The surface that this nanobody covered ran along one helix of the target, through the glycine-rich turn that followed it, and across neighboring loops to a short helix at the end of the chain. The target was a helix-turn-helix DNA binding domain protein from Ruthgordonvirinae.

This was the target sequence: MMTIDEKQERLKRELAERRAEWNAGGRGVRLGMAQTVHAWGSGETLCGRKSRPGQQRQTLDPIQCKRCQKAAS

And this was the starting nanobody: QVQLVESGGGMVQPGGSLRLSCAASGFKFKHYTMSWVRRAPGKGPEWVSYISSKGSHTLYADSVKGRFTISRDNAKNTLYLQMNSLKPEDTALYYCARFNYIGTSRAYWGQGTQVTVSS

This is the structural model for those sequences.
């Protein structure tokens, strides 16, 4: 049975691993209510779509936007 | 078989510079995006930088912007990280990672090279 401190440290490591996997991978995002997975760049998707803070839903799902895939070339 | 082999690490003083290399083999390097990720002692991994497969697009973590430069040579199947103005907080094991947007493959990681920045 893990202590509270051990559970917090495990969660911290898991979040760091997921963030690193996301960044080193596709940097996938869904924007607002849309379902298409774009690749996130600096302040916008690689295909030029912007969204308000808090409307980028990060995902490890595959990139679906063809323009983002081309921009990653 | 896929291999990513990092090199160029070492011990340097604060303010110093190092250039890391990542030699790739066993896959078509020019078709993959590449990243550098680092793991400091006792911490989880931290993404550092990204470069697109042709090298036309780069991204940096805020903590390294202006100090680090990612580059690649697709003819030599080699990824680079030029690290300038090094700080003690840059001390870490540095890994390269590959990724391909086509398909569902996860990032593949190398073994790492140690960078130590200390007086």
């Amino acid at each position: 049975m893990m202590t509270i401190d051990e559970k917090q440290e495990r969660l911290k490591r898991e979040l760091a691993e997921r963030r690193a996997e996301w960044n080193a991978g596709g940097r996938g995002v869904r924007l607002g209510m849309a379902q298409t997975v774009h690749a996130w760049g600096s302040g916008e998707t690689l295909c030029g779509r912007k969204s308000r803070p808090g409307q980028q839903r990060q995902t490890l799902d595959p990139i679906q936007c063809k323009r983002c895939q081309k921009a990653a070339s | 078989q896929v291999q990513l082999v990092e090199s160029g690490g070492g011990m340097v003083q604060p303010g110093g510079s190092l250039r890391l290399s990542c030699a790739a083999s066993g896959f078509k390097f020019k078709h993959y995006t590449m990243s550098w990720v680092r793991r400091a002692p006792g911490k989880g991994p931290e993404w550092v930088s990204y470069i697109s497969s042709k090298g036309s697009h780069t991204l940096y973590a805020d903590s390294v912007k202006g100090r680090f430069t990612i580059s690649r040579d697709n003819a030599k199947n080699t990824l680079y990280l030029q690290m300038n103005s090094l700080k003690p907080e840059d001390t870490a094991l540095y890994y390269c990672a590959r990724f391909n947007y086509i398909g569902t493959s996860r990032a593949y990681w190398g073994q790492g090279t140690q960078v130590t920045v200390s007086s």

Every structure and change in binding described here was computed, and none was checked by experiment. Residues are numbered sequentially along each chain, without an antibody numbering scheme.

At the start, the binder's framework lay against the target helix from A16 to A24. CDR3 covered the target's turn at G25 and G26, while CDR2 reached the loop at G41 and S42 and the terminal A72 and S73. Each trial made one edit to the best design so far.

The first trial was Y101→E in CDR3, where the tyrosine hydrogen-bonded to the backbone of target G26 and lay against G26, A39, I63 and A72. Predicted binding was far weaker than for the starting design. No reliable pose emerged, but a charged carboxylate was plausibly a poor match for this largely nonpolar patch.

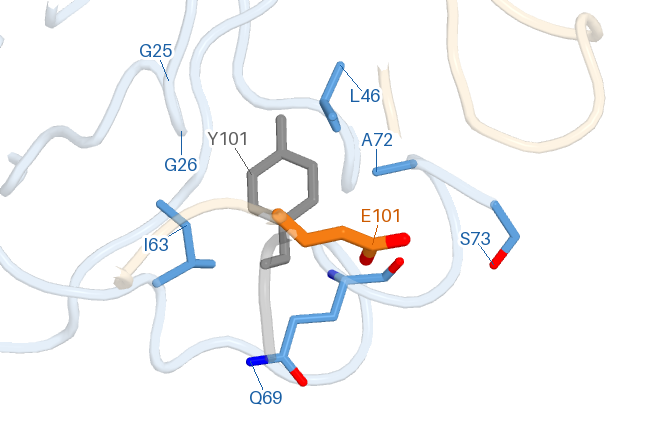
Y101→E is overlaid on the earlier pose, with the old side chain gray, the new one orange, and target residues including G26, I63 and A72 blue. Throughout, dashed lines are the polar contacts of just the one model drawn; some don't hold up in repeat predictions, and the text doesn't count them.

In CDR2, S53→R replaced a serine that touched target S73 and shared a backbone-to-backbone hydrogen bond with A72. The design ranked about the same. Arginine kept that bond and added hydrogen bonds to target S73 and the backbone of Q69, while binder R39 lost its salt bridge to target E17. The gains and the loss may have offset each other.

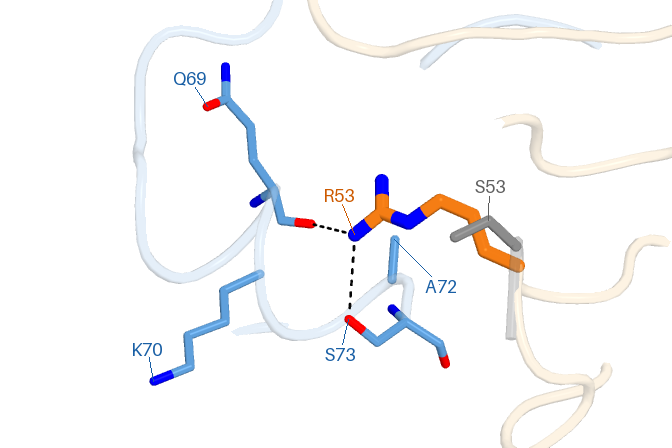
S53→R is shown with target Q69, K70, A72 and S73.

Next came I102→S, at a CDR3 isoleucine that only grazed target Q69. Predicted binding was essentially unchanged. Serine grazed the same residue, suggesting that little depended on this side chain. The binder also shed the R39 salt bridge and contacts with target S42 and S73, at no evident cost.

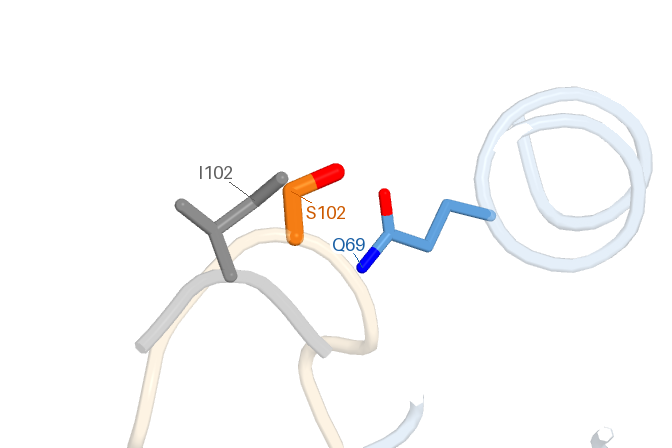
I102→S appears beside target Q69.

F99→W enlarged the CDR3 ring that rested on target G25 and G26. The modelled interface deteriorated sharply, and the binder could not be placed with confidence. Glycines leave their backbone open for a flat ring to lie on, but the larger indole may not have fitted the available space.

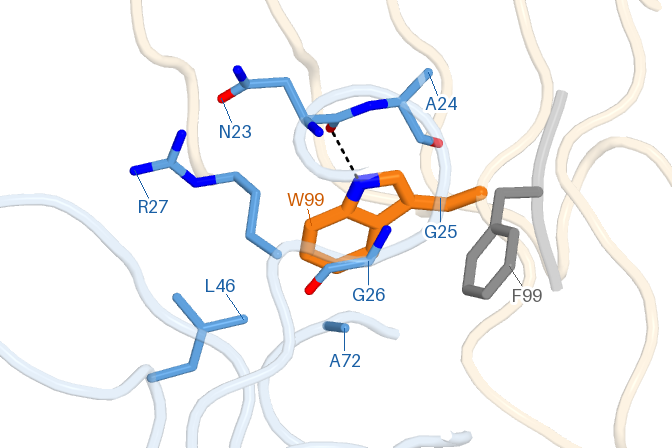
F99→W is drawn with target N23 through R27, L46 and A72.

In CDR1, S35→G removed a small side chain that sat against target A24. This design ranked far lower and gave no dependable pose. Glycine may have left a gap beside the target's methyl group, or loosened the binder's own strand.

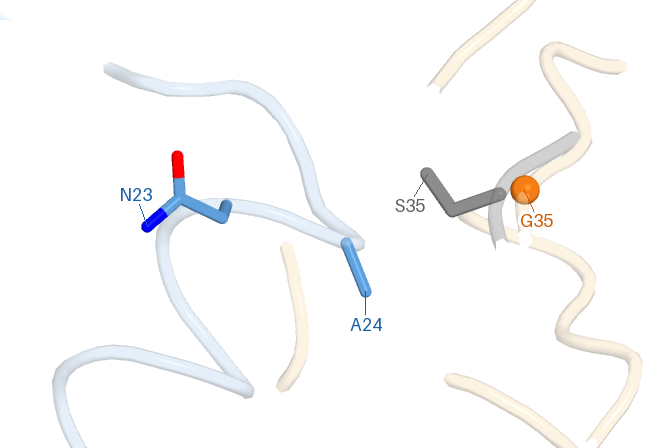
S35→G is overlaid on the earlier pose near target N23 and A24.

F99→T put a short, branched side chain in place of the ring over target G25 and G26. The modelled interaction got much weaker. Threonine reached only G25, and a new backbone hydrogen bond between binder Y101 and target I63 did not compensate. The side chain was probably too small to cover the turn.

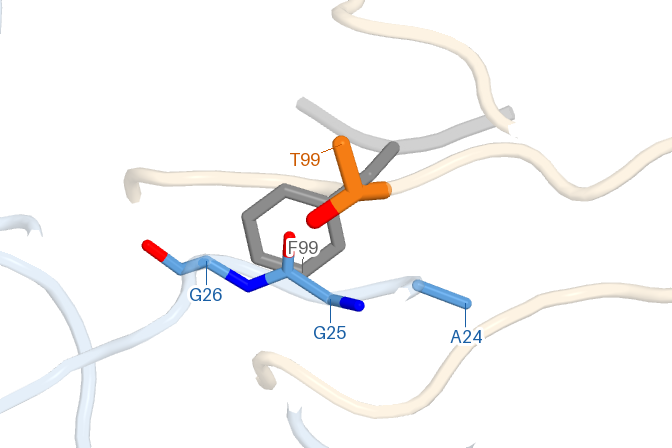
F99→T is shown with target A24, G25 and G26.

R106→H changed the CDR3 arginine that formed a salt bridge with target E21. The edit was computed to be strongly unfavorable, and the binder's placement became uncertain. Histidine is shorter and mostly uncharged at neutral pH, so it likely could not stand in for arginine opposite the glutamate.

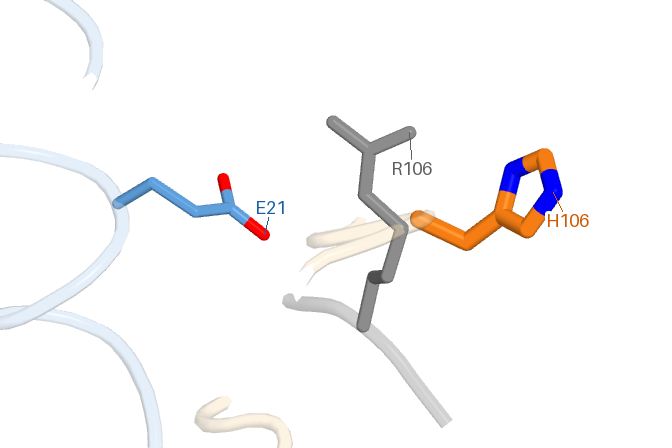
R106→H is superimposed on the earlier pose beside target E21.

With Y101→S, a small polar residue replaced the tyrosine that bonded to the backbone of target G26 and spanned A39, I63 and A72. Predicted binding was weaker. Serine only brushed I63 and A72. Elsewhere, binder W47 and Y50 gained contacts with target A24 and R27, respectively, while binder A107 left A24 and the R39 salt bridge disappeared. Serine seemingly gave up the ring's contacts without offering nonpolar surface or rigidity in return.

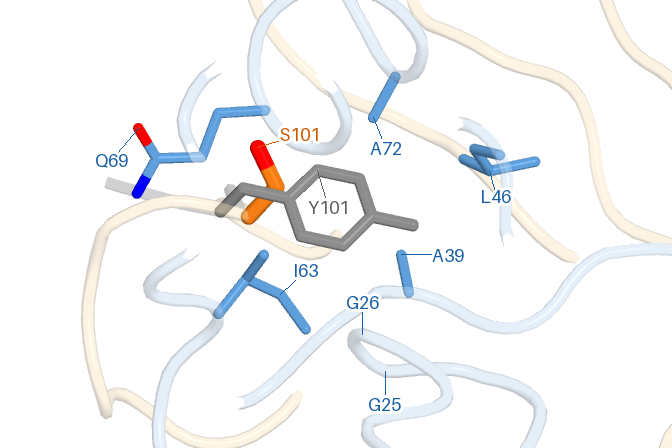
Y101→S appears among target residues including G26, A39, I63 and A72.

S53→Q returned to the CDR2 serine that touched target S73 and bonded to the backbone of A72. The modelled interaction held about level. Glutamine preserved the bond and leaned on both residues, though binder S56 lost its hydrogen bond to target S73. A bond between two backbones can survive a change of side chain, which probably explained the tolerance here.

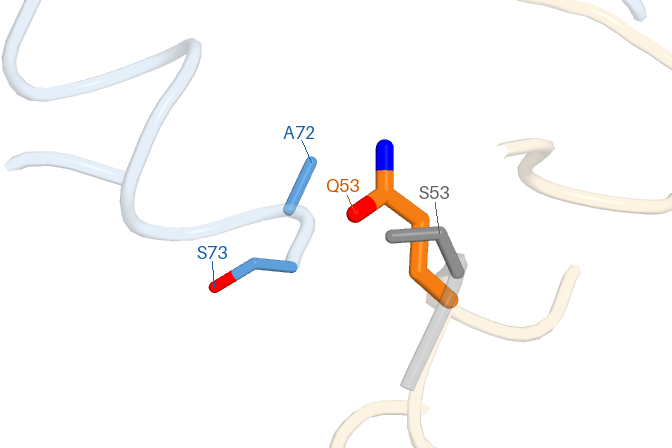
S53→Q is drawn beside target A72 and S73.

R106→E reversed the charge of the residue paired with target E21. The design ranked far lower, with no trustworthy pose. Repulsion between the glutamates was a likely contributor, and together with the histidine result this suggested a preference for a long, positive side chain.

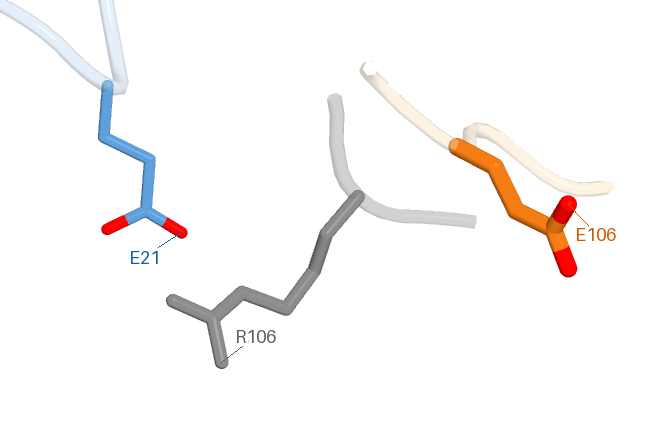
R106→E is shown with target E21.

S52→Y introduced a ring where a CDR2 serine touched target A72 and hydrogen-bonded to the backbone of S73. Predicted binding stayed about the same. Tyrosine gave up that bond but reached target L46 as well as A72. Binder Y50 met target R27 and binder Y101 bonded to target Q69, while binder S53 lost its backbone bond and L59 drew away from target R27 and G41. It looked like an even exchange of contacts.

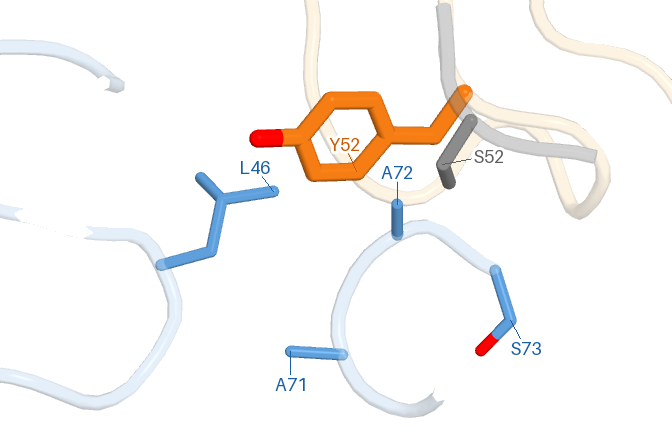
S52→Y appears with target L46, A71, A72 and S73.

F99→L swapped the ring on target G25 and G26 for an aliphatic side chain. This was computed to be highly unfavorable, and no convincing pose was found. Since leucine is also hydrophobic, the turn seemed to need the flat shape of phenylalanine as well as its nonpolar character.

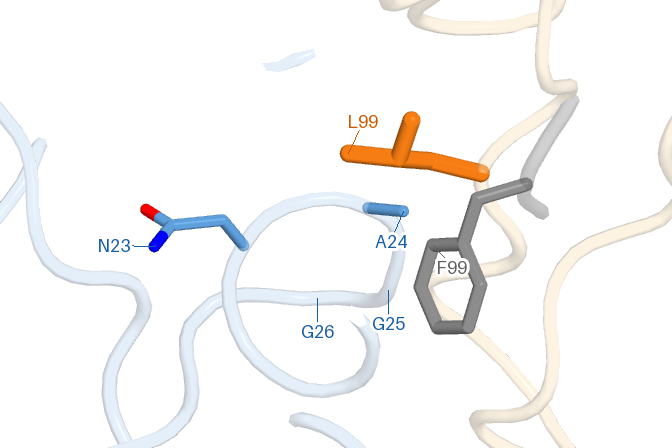
F99→L is drawn with target N23, A24, G25 and G26.

In CDR1, T33→V exchanged a hydroxyl for a methyl on a residue that scarcely reached target A72. The ranking hardly moved. Valine settled more fully against A72, while binder S56 lost its hydrogen bond to target S73, so any benefit from closer packing may have been cancelled.

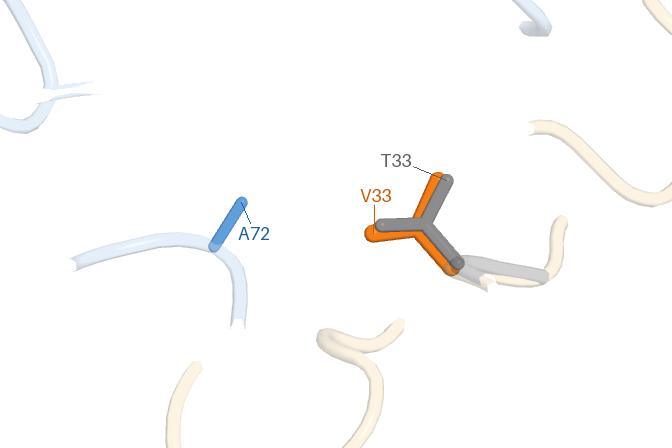
T33→V is shown beside target A72.

S35→V added bulk to the serine that lay against target A24. The modelled interface deteriorated severely, leaving no reliable pose. A branched side chain may have crowded the target helix. As neither glycine nor valine could replace it, serine's size, its hydroxyl or both appeared to matter.

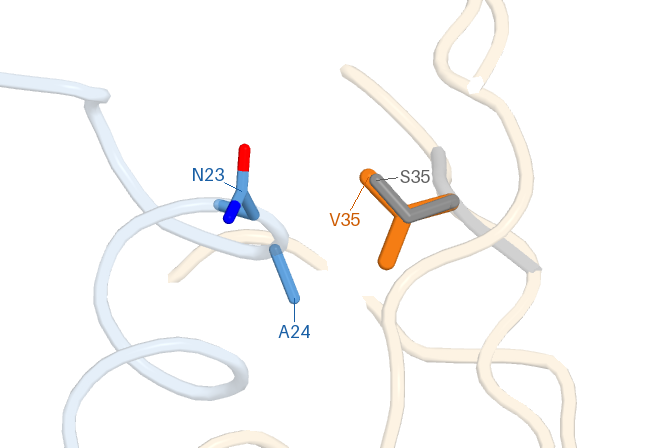
S35→V is laid onto the earlier pose near target N23 and A24.

F99→Q placed a polar amide where the ring had covered target G25 and G26. Predicted binding was much weaker. Glutamine touched target A24 and G25 and hydrogen-bonded to the G25 backbone, but no longer reached G26. Binder Y50 and I102 picked up target R27 and Q69, respectively, and binder L59 lost G41. The new contacts apparently could not replace an aromatic face lying across both glycines.

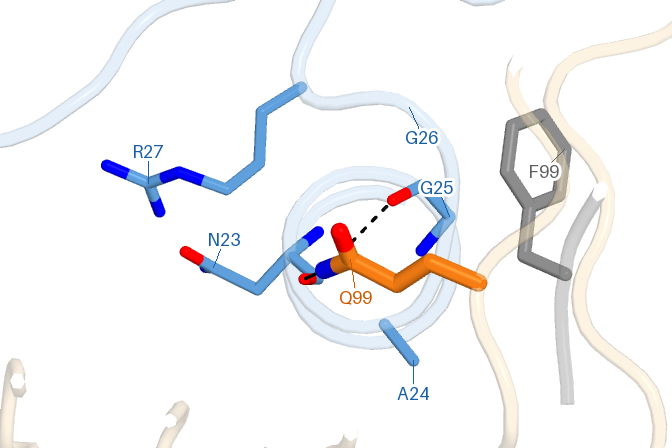
F99→Q appears with target N23 through R27.

K54→Q removed the charge from a CDR2 lysine that rested against target S73. The modelled interaction was about as strong as before. Glutamine made the same contact, suggesting that the charge contributed little. The starting nanobody was still the best design so far.

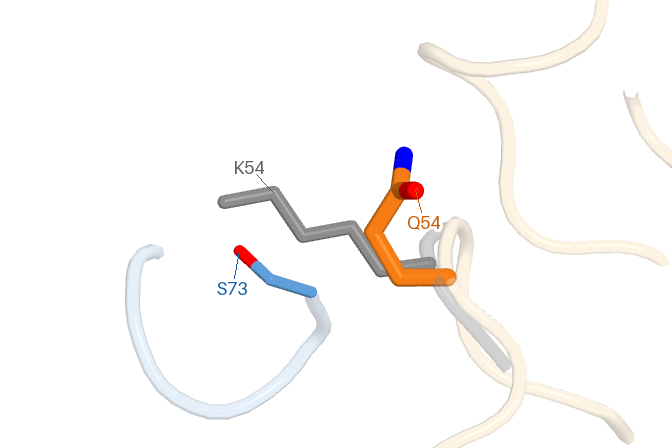
K54→Q is drawn beside target S73.

A107→V enlarged a CDR3 alanine that touched target A24. The modelled interface improved, and this became the best design so far, with V107 carried forward. Valine touched the same target residue, so no new partner explained the gain. Its extra methyl groups may have filled the space around A24 more snugly.

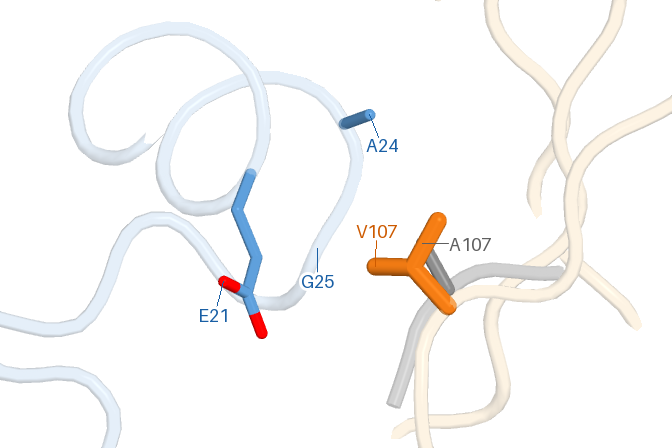
A107→V is shown with target E21, A24 and G25.

On that background, Y101→P replaced the tyrosine, which bonded to the backbone of target G26 and contacted G26, A39, I63, Q69 and A72. The design ranked higher and became the best design so far, carrying both P101 and V107. Proline itself touched only A72. In CDR2, Y50 gained contact with target R27, H57 met target A71, and S53 added a hydrogen bond to the A72 backbone, although S52 lost its bond to target S73. Unlike glutamate or serine, proline is nonpolar and restricts the backbone, so it may have shaped CDR3 in a way that let CDR2 sit more closely.

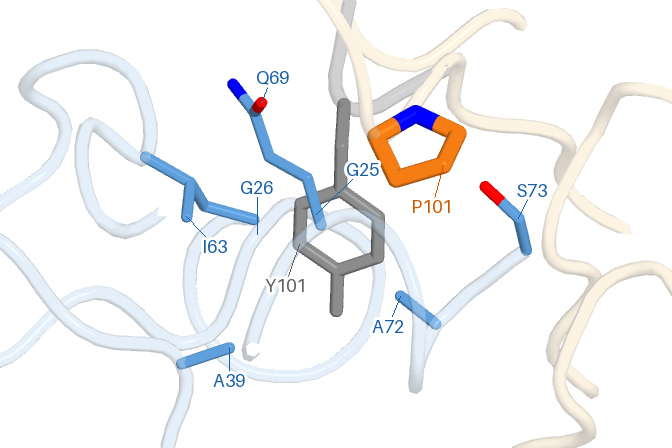
Y101→P appears among target residues including G26, A39, I63, Q69 and A72.

L59→S shortened the CDR2 leucine that lay across target R27, G41 and S42. Predicted binding was far weaker than for the best design so far, and the pose became uncertain. Leucine probably bridged the two target loops with a nonpolar surface that a small, polar serine could not supply.

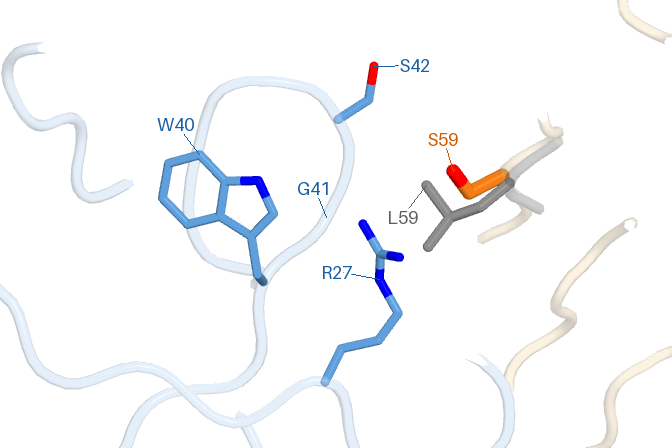
L59→S is drawn with target R27, W40, G41 and S42.

The best design overall therefore combined A107→V and Y101→P. It ranked far higher than the start, and its interface was predicted with confidence.

This was its sequence: QVQLVESGGGMVQPGGSLRLSCAASGFKFKHYTMSWVRRAPGKGPEWVSYISSKGSHTLYADSVKGRFTISRDNAKNTLYLQMNSLKPEDTALYYCARFNPIGTSRVYWGQGTQVTVSS

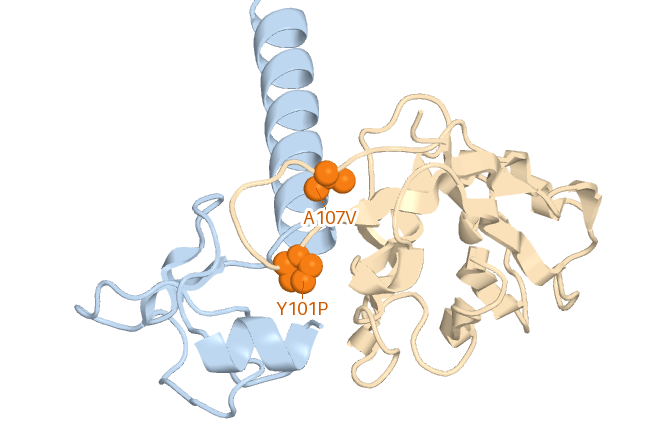
The whole final complex shows the target in pale blue and the binder in pale orange, with the side chains changed by Y101→P and A107→V as orange spheres.

So what did this target want from a binder? The predictions favored a close fit around target A24 and the glycine turn, with binder serine at 35, phenylalanine at 99 and valine at 107, flanked by the unedited framework residues W47 and W109. They favored leucine at binder position 59 against target R27, G41 and S42, and a compact, rigid proline at 101 against A72, although proline was tried only alongside V107. They also favored arginine at 106, but its salt bridge to target E21 was not among the final contacts, so that pairing may not have been the whole explanation.

Binder positions 33, 52, 53, 54 and 102, near the end of the target chain, tolerated the edits tried, and extra contacts there brought no clear predicted gain. The changes to avoid, by these predictions, were a larger or nonaromatic residue at 99, glycine or valine at 35, glutamate or serine at 101, loss of the positive charge at 106, and a small polar side chain at 59.